User: What is the target?

Model: It is a LuxR C-terminal-related transcriptional regulator from Dyadobacter, possibly just one domain of it.

User: The target sequence is MPDFTESEENASLSDSPVTELTFREWEVLLLISEDRGNKDIAVITSLKIESIRSMRNRIGDKLMLKGHNTLAQFARQHRRALRQLFQVLFLPRRCQ
The starting nanobody, numbered sequentially rather than by an antibody scheme, is QVQLVESGGGVVQTGDSLMLSCTVSGHTSSIFLKGWFRQTPRKQREFVAAINTKSGRTIYGNSVKGRFTVSRDNAKNMVYLRMNSLKPEDTAVYFCAVFRLSLNPSVSDELKIYWGQGTQVTVSS

Modelled complex:
């Protein structure tokens, strides 16, 4: 039986409802994209580790990403674009 | 490339409504998000509103939520900003922007943003 690790469906950022995430959910998503574990994320965000686990579940649900590692794979795949989008949507910037 | 032309700016009174329009032309494939930003003199450019071209899902900046509505017309390659209950704080140059995702499976995807020239909105007290 051939092993078809469908490349994680290569979930497309353009089809993803990332605009439905809250500011805090975006922060967690970006840290996931940097391959940070839940303990590191909890320290960085000053949240309890149980809150990080709950948020990862909510983010995955909102983005319709099934399976354990699908969120991390999505975040890594789109790391640069996600960072750029977050900065533009949530952080004020000086006129260039 | 991509060209953006804004229209509809002007001078209005506090409490008035105004609608901005933006025509997007050129190479528009893979544009997935269209929206509006604004900048006042000596202030940073601030996100106002955006709409996903496929799903129609919207996102708003906190200062405009409930007062502004973003919409689009995919057939005409247009995006709109309806501004209600305008306040002097809304005075700014409003920029249309579109977001393209550059797919590269060898590296992380890259976001490209194209900007219009801007249109002035002035709200008198």
């Amino acid at each position: 039986m051939p092993d078809f690790t469908e490349s994680e469906e290569n979930a497309s950022l353009s089809d993803s409802p990332v605009t439905e995430l809250t500011f805090r959910e975006w922060e967690v998503l970006l840290l996931i994209s940097e391959d940070r574990g839940n303990k590191d994320i909890a320290v960085i965000t000053s949240l309890k580790i149980e809150s990080i686990r709950s948020m990862r579940n909510r983010i995955g649900d909102k983005l319709m990403l099934k399976g354990h590692n699908t969120l991390a794979q999505f975040a890594r795949q789109h790391r640069r674009a996600l960072r750029q989008l977050f900065q533009v949507l949530f952080l004020p910037r000086r006129c260039q | 490339q991509v060209q953006l032309v804004e229209s509809g700016g002007g001078v209005v009174q506090t409490g008035d409504s105004l609608m901005l329009s933006c025509t997007v032309s050129g190479h528009t494939s893979s544009i997935f998000l269209k929206g509006w930003f604004r900048q006042t003199p000596r202030k940073q450019r601030e996100f106002v509103a955006a709409i996903n071209t496929k799903s129609g899902r919207t996102i708003y900046g906190n200062s405009v939520k409930g007062r502004f509505t973003v919409s689009r017309d995919n057939a005409k390659n247009m995006v709109y900003l309806r501004m209600n209950s305008l306040k002097p704080e809304d005075t700014a140059v409003y920029f249309c922007a579109v977001f393209r995702l550059s797919l590269n499976p060898s590296v992380s995807d890259e976001l490209k943003i194209y900007w219009g020239q801007g249109t002035q909105v002035t709200v008198s007290s």
Where does it sit?

Model: It covers two mostly helical stretches of the target, around L13 to E20 and H78 to L89, plus the tail from P92 to C95. The binder's CDR1 and CDR2 face the first stretch, CDR3 mainly the second, and the framework V88, L89 and the tail. All structures and affinity changes here are computed predictions, not measurements.

User: What does R57Y/L111R do to the nanobody?

Model: It is expected to reduce affinity sharply, and no reliable complex emerges. In the parent sequence, R57 forms a salt bridge with target E20, while L111 lies against target A81, Q84 and L85. Removing that charge pair or putting a charge on a largely nonpolar patch could each be costly.

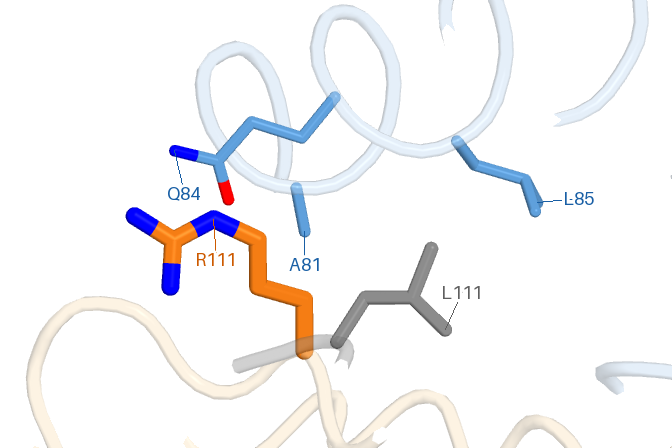
L111R near target A81, Q84 and L85, with the old side chain gray, the new one orange and target residues blue. Throughout, dashed lines are the polar contacts of just the one model drawn; a bond that most other predictions lack is treated as absent in the text.

User: And L101Q/S108D/D109W/L111Y?

Model: This mutant underperforms badly in silico, with no trustworthy pose. It remakes much of CDR3, where L101 touches target L13, and S108 and D109 hydrogen-bond to the target backbone between Q77 and A81. No single substitution can be blamed.

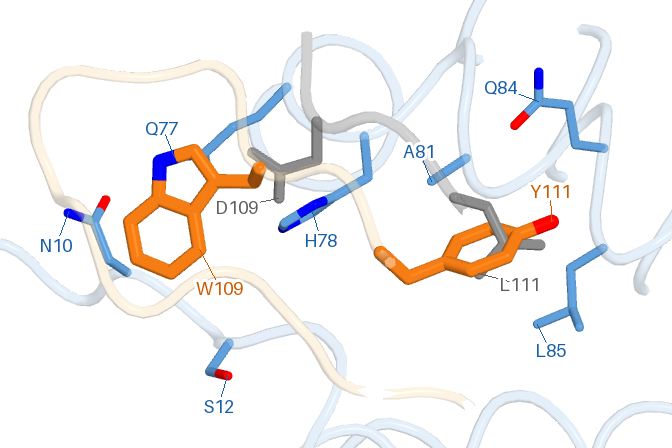
D109W and L111Y near target H78, A81, Q84 and L85.

User: How about F32D/N52D/I59M/F99Y?

Model: A large drop in affinity is expected, and the placement becomes uncertain. Binder F32 and N52 both contact target S14. Aspartates there might be repelled by neighboring target D15.

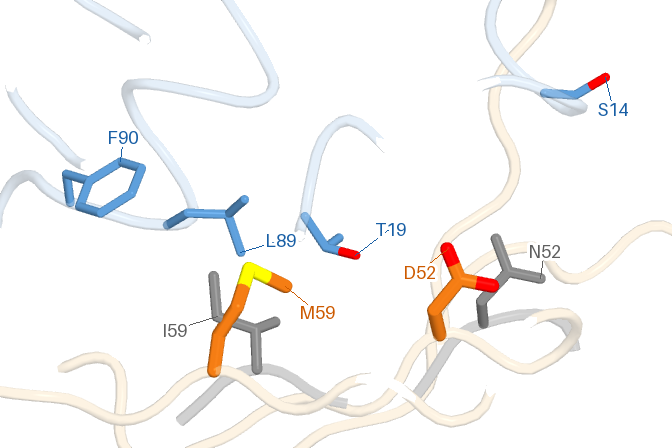
I59M and N52D near target S14, T19, L89 and F90.

User: What about F32N/I59N/F99M/L111I?

Model: It also underperforms heavily in silico, without a dependable pose. The asparagines replace hydrophobic side chains against target S14 and T19, while the other substitutions reshape the cover over target L85 and V88. Lost nonpolar contact is a plausible cause.

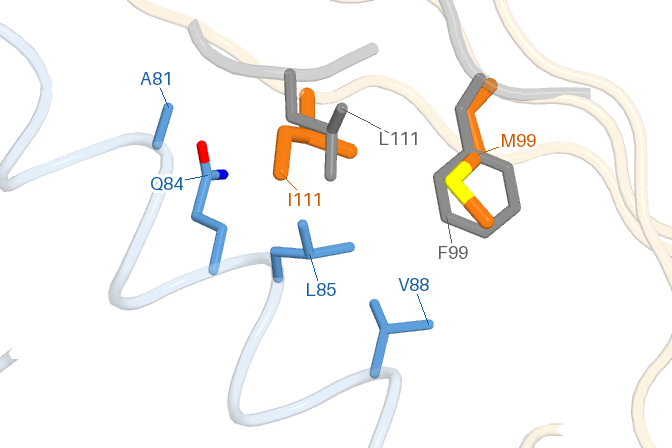
L111I and F99M near target A81, Q84, L85 and V88.

User: What happens with F32Y/L101F?

Model: The pair is expected to reduce affinity. Binder Y32 adds a hydrogen bond to the backbone of target S16, and F101 reaches target A81 as well as L13. However, the pose shifts, and binder Q39, N52 and I59 lose their contacts with target C95, S14 and T19. Those losses may outweigh the gains, so the starting design remains the parent sequence.

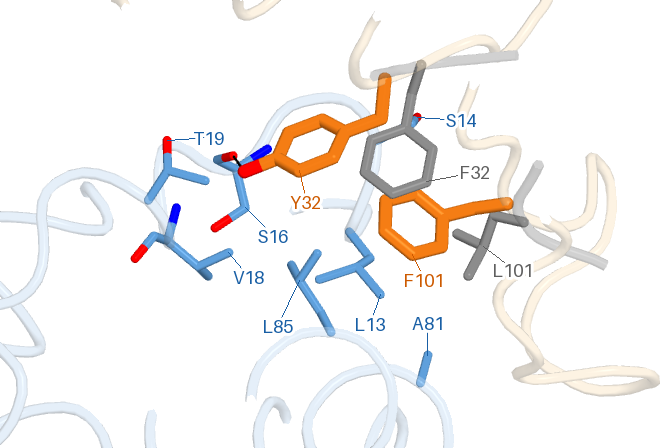
L101F and F32Y near target L13, S14, S16 and A81.

User: And L101M/S108L/D109Y/L111D?

Model: Affinity is expected to fall steeply, and the model cannot settle on a complex. The mutant alters the CDR3 residues that hydrogen-bond around target H78, and it puts a carboxylate where leucine met target L85, probably a poor setting for a charge.

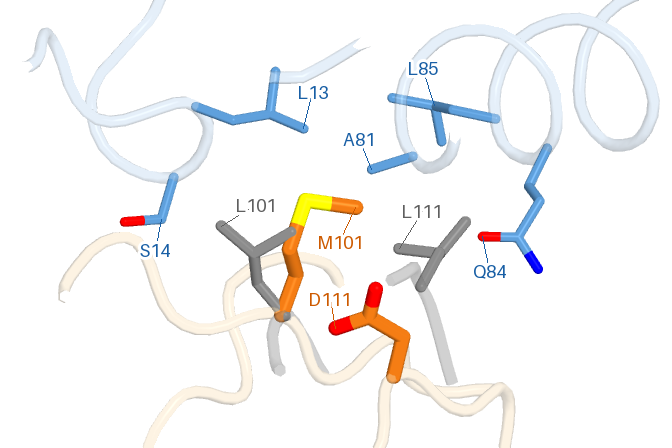
L101M and L111D, overlaid on the parent pose, near target L13, A81 and L85.

User: How does F32W/L33S/L101P/S108T fare?

Model: It underperforms by a wide margin in silico, with no credible pose. Tryptophan could crowd target S14, and proline could distort CDR3 beside target L13, but these effects cannot be separated.

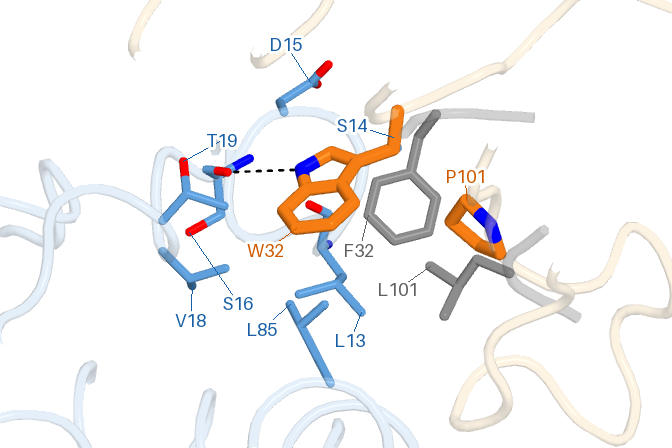
F32W and L101P near target L13, S14 and T19.

User: What about L101F/N104S/S108E/D109W?

Model: This mutant outperforms the parent sequence in silico and replaces it. Binder F101 spans target L13 and A81, W109 rests against target L13 and H78, and E108 forms a salt bridge with target R80. Position 104 makes no lasting contact before or after.

Aromatic packing and a charge pair seem to more than compensate for the old hydrogen bonds at 108 and 109, although the shifted pose also loses framework contacts with the target's tail. The credit belongs to the set, since L101F and D109W each appeared in mutants that underperformed.

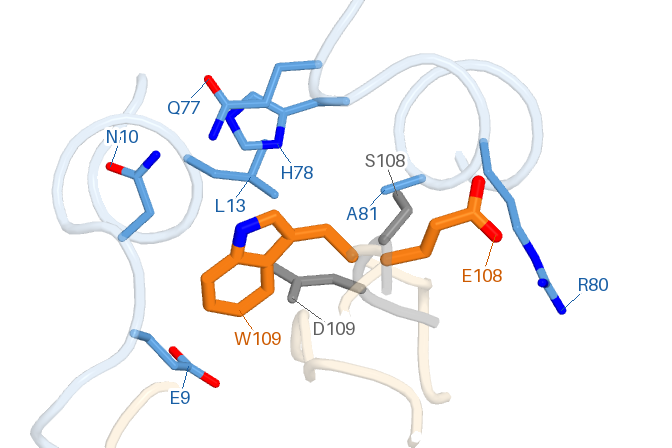
D109W and S108E near target L13, H78 and R80.

User: From there, what does F101N/E110Q/I113M do?

Model: It is expected to reduce affinity greatly. Binder N101 still touches target L13 but loses A81, and neutral Q110 gives up the salt bridge to target R80. M113 keeps the contact with target V88, which makes the other substitutions likelier causes.

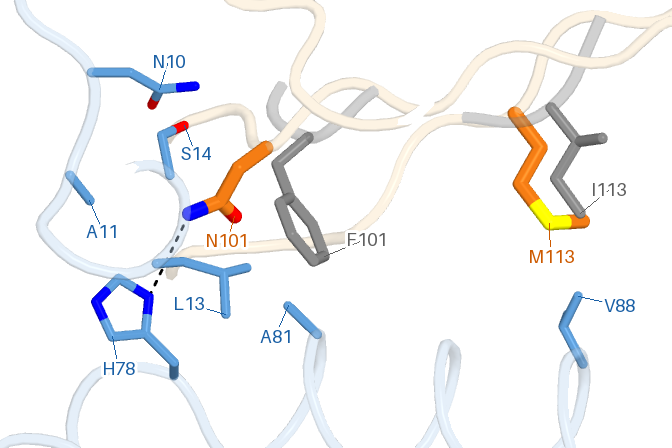
F101N and I113M near target L13, A81 and V88.

User: And I59W/E108D?

Model: These are expected to enhance affinity, and both enter the parent sequence. Where isoleucine met only target T19, the broad ring of W59 also reaches target L89 and F90. D108 keeps the salt bridge to target R80. As the pose adjusts, binder R57 gains hydrogen bonds to the backbone of target T19 and L21. The wider hydrophobic contact may help, though it is not tested alone.

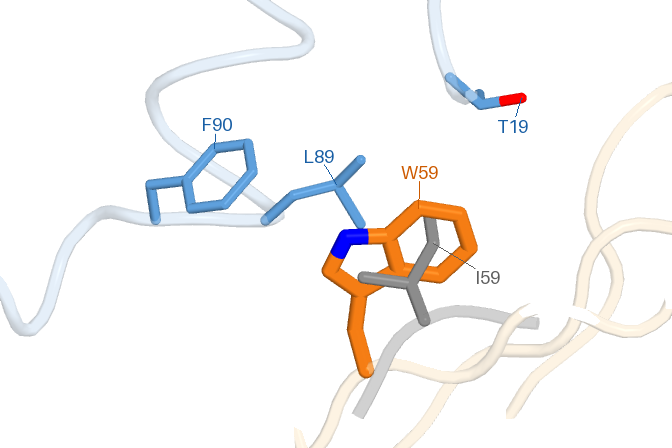
I59W near target T19, L89 and F90.

User: What about S55T/D108L/E110D/L111W?

Model: In silico it underperforms severely, leaving no reliable pose. Binder S55 had hydrogen-bonded to target E20. Of the acidic side chains paired with target R80, one is removed and the other shortened, while tryptophan may be too bulky beside target Q84 and L85.

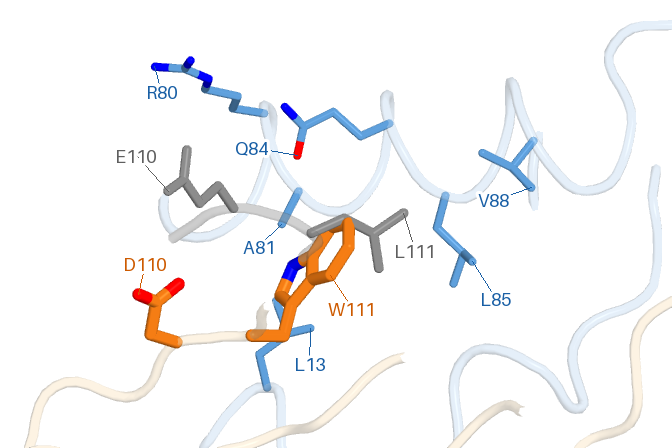
L111W and E110D, overlaid on the parent pose, near target R80, Q84 and L85.

User: How does F32Y/W59I/F99L do?

Model: It outperforms in silico and becomes the parent sequence. Binder Y32 nestles against target S14, V18 and T19 and hydrogen-bonds to the backbone of S16 and V18, which its added hydroxyl could explain. I59 returns to touching only target T19, and L99 merely grazes target L85 and V88. The pose shifts, restoring binder Q44 and R45 to the target's tail.

F32Y with F101 underperformed earlier, so its value apparently depends on the surrounding residues.

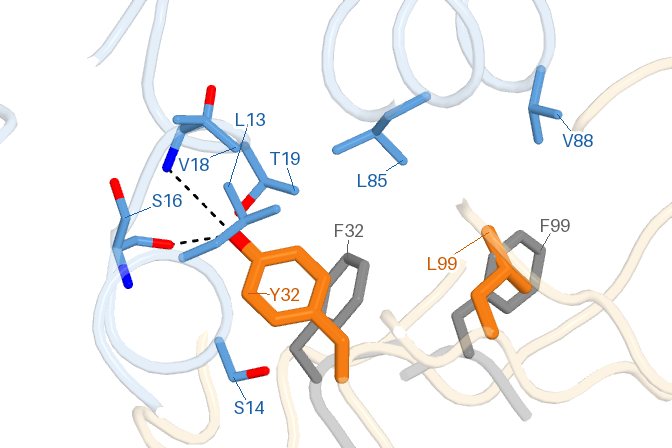
F32Y and F99L near target S16, V18, T19 and V88.

User: And L99M/F101L/E110S/L111M?

Model: A marked reduction in affinity is expected, with the binding mode unresolved. The mutant removes the ring over target L13 and A81 and the charge that E110 offers target R80, and it changes the side chain against target L85. Any of these could matter.

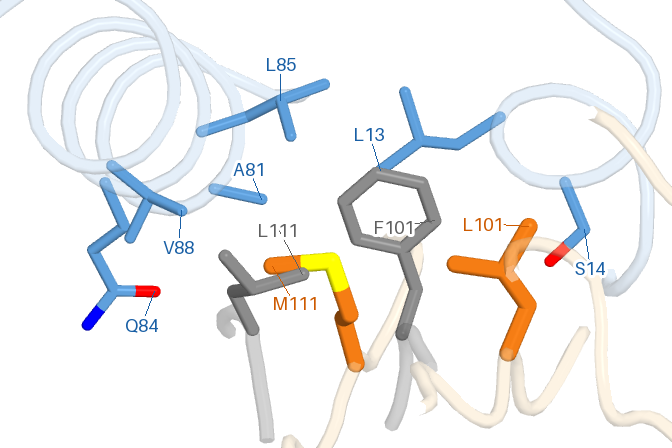
L111M and F101L, overlaid on the parent pose, near target L13, A81 and L85.

User: What does K54G/I59L/L99V/I113V do?

Model: It strongly underperforms in silico and yields no convincing complex. Glycine eliminates the salt bridge from binder K54 to target D15. The other substitutions are conservative, but may loosen the fit at target T19 and V88.

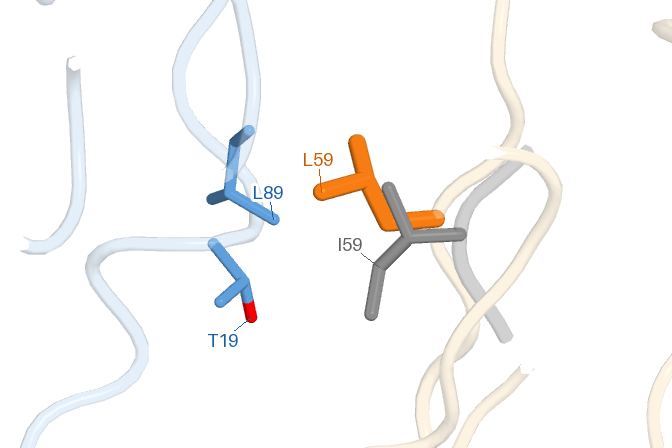
I59L near target T19 and L89.

User: How about L33T/N52K/F101L?

Model: Expected affinity drops substantially, and the pose is again unreliable. Binder L33 had leaned on target T19, and N52 only brushed target S16 and T19, where a long lysine may not fit. Leucine at 101 was tolerated in the starting design, so it need not be the sole cause.

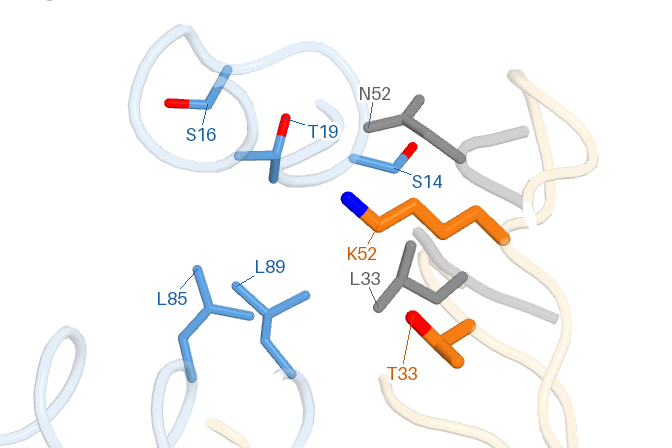
N52K and L33T near target S16, T19 and L85.

User: And Y32D/R57K/L111F?

Model: This is expected to reduce affinity considerably, with no well-defined complex. Aspartate lacks the ring that lay along target S14, V18 and T19. Lysine keeps the charge facing target E20 but changes its geometry, and phenylalanine adds bulk against target L85.

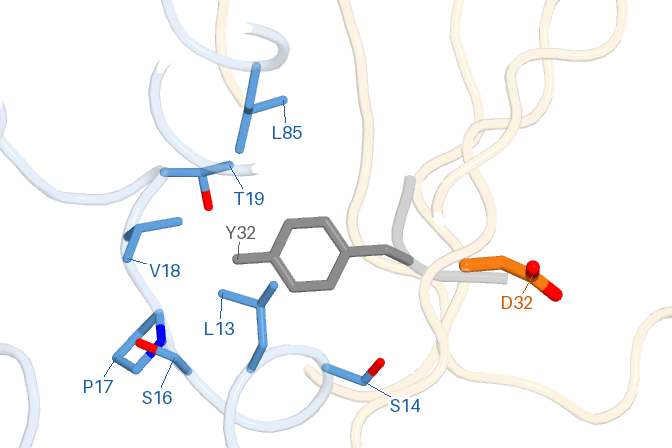
Y32D, overlaid on the parent pose, near target S14, S16, V18 and T19.

User: What about Y32H/I59V/F101Y/D108E?

Model: It falls far short of the parent sequence in silico, without a trustworthy pose. Histidine may miss the target backbone at S16 and V18, and Y101 brings a hydroxyl toward nonpolar target L13 and A81. Still, these are mild changes, and the old contacts do not fully explain so large a loss.

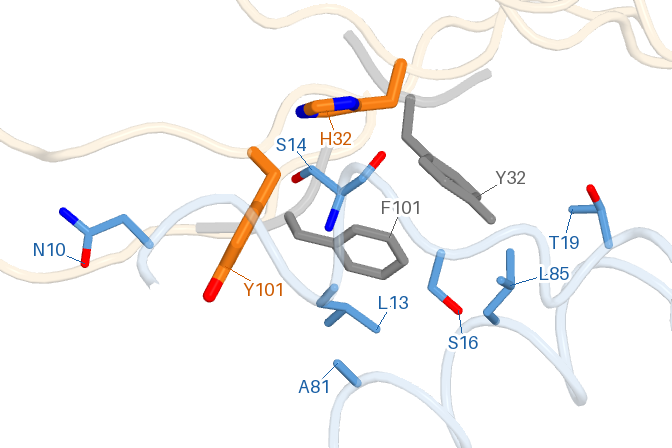
Y32H and F101Y, overlaid on the parent pose, near target L13, S16 and A81.

User: Which design is best overall?

Model: The one carrying F32Y/F99L/L101F/N104S/S108D/D109W relative to the start, which it far outperforms in silico, with a confidently modelled interface. Its sequence is QVQLVESGGGVVQTGDSLMLSCTVSGHTSSIYLKGWFRQTPRKQREFVAAINTKSGRTIYGNSVKGRFTVSRDNAKNMVYLRMNSLKPEDTAVYFCAVLRFSLSPSVDWELKIYWGQGTQVTVSS

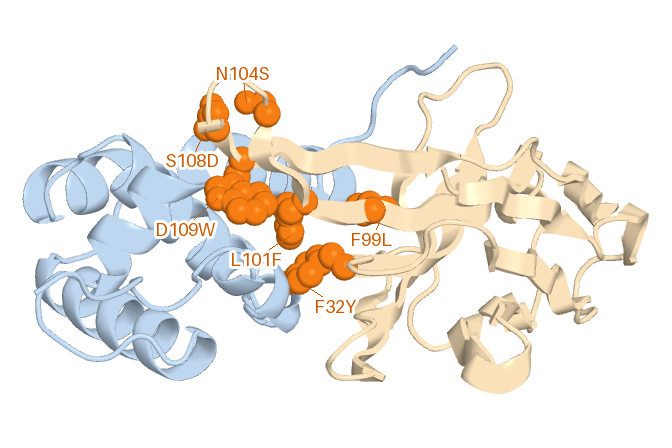
The final complex, with the target pale blue, the binder pale orange and side chains that differ from the start as orange spheres.

User: What does this target want from a binder?

Model: The predictions favor aromatic side chains at three binder positions: tyrosine at 32 along target S14 to T19, phenylalanine at 101 over target L13 and A81, and tryptophan at 109 against target N10 and H78. They also favor complementary charges, with binder K54 and R57 facing target D15 and E20, and D108 and E110 beside target R80.

Hydrophobic residues complete the interface: binder L33 and I59 on target T19, L111 on target Q84 and L85, and F37, F47 and I113 on target V88 and L89. Binder Q44 and R45 hold the target's tail.

The predictions argue against breaking the salt bridges, putting small polar residues at 32 or 101, and replacing L111, since every mutant changed there lost its pose. All substitutions came in groups, so these preferences are inferences that depend on context.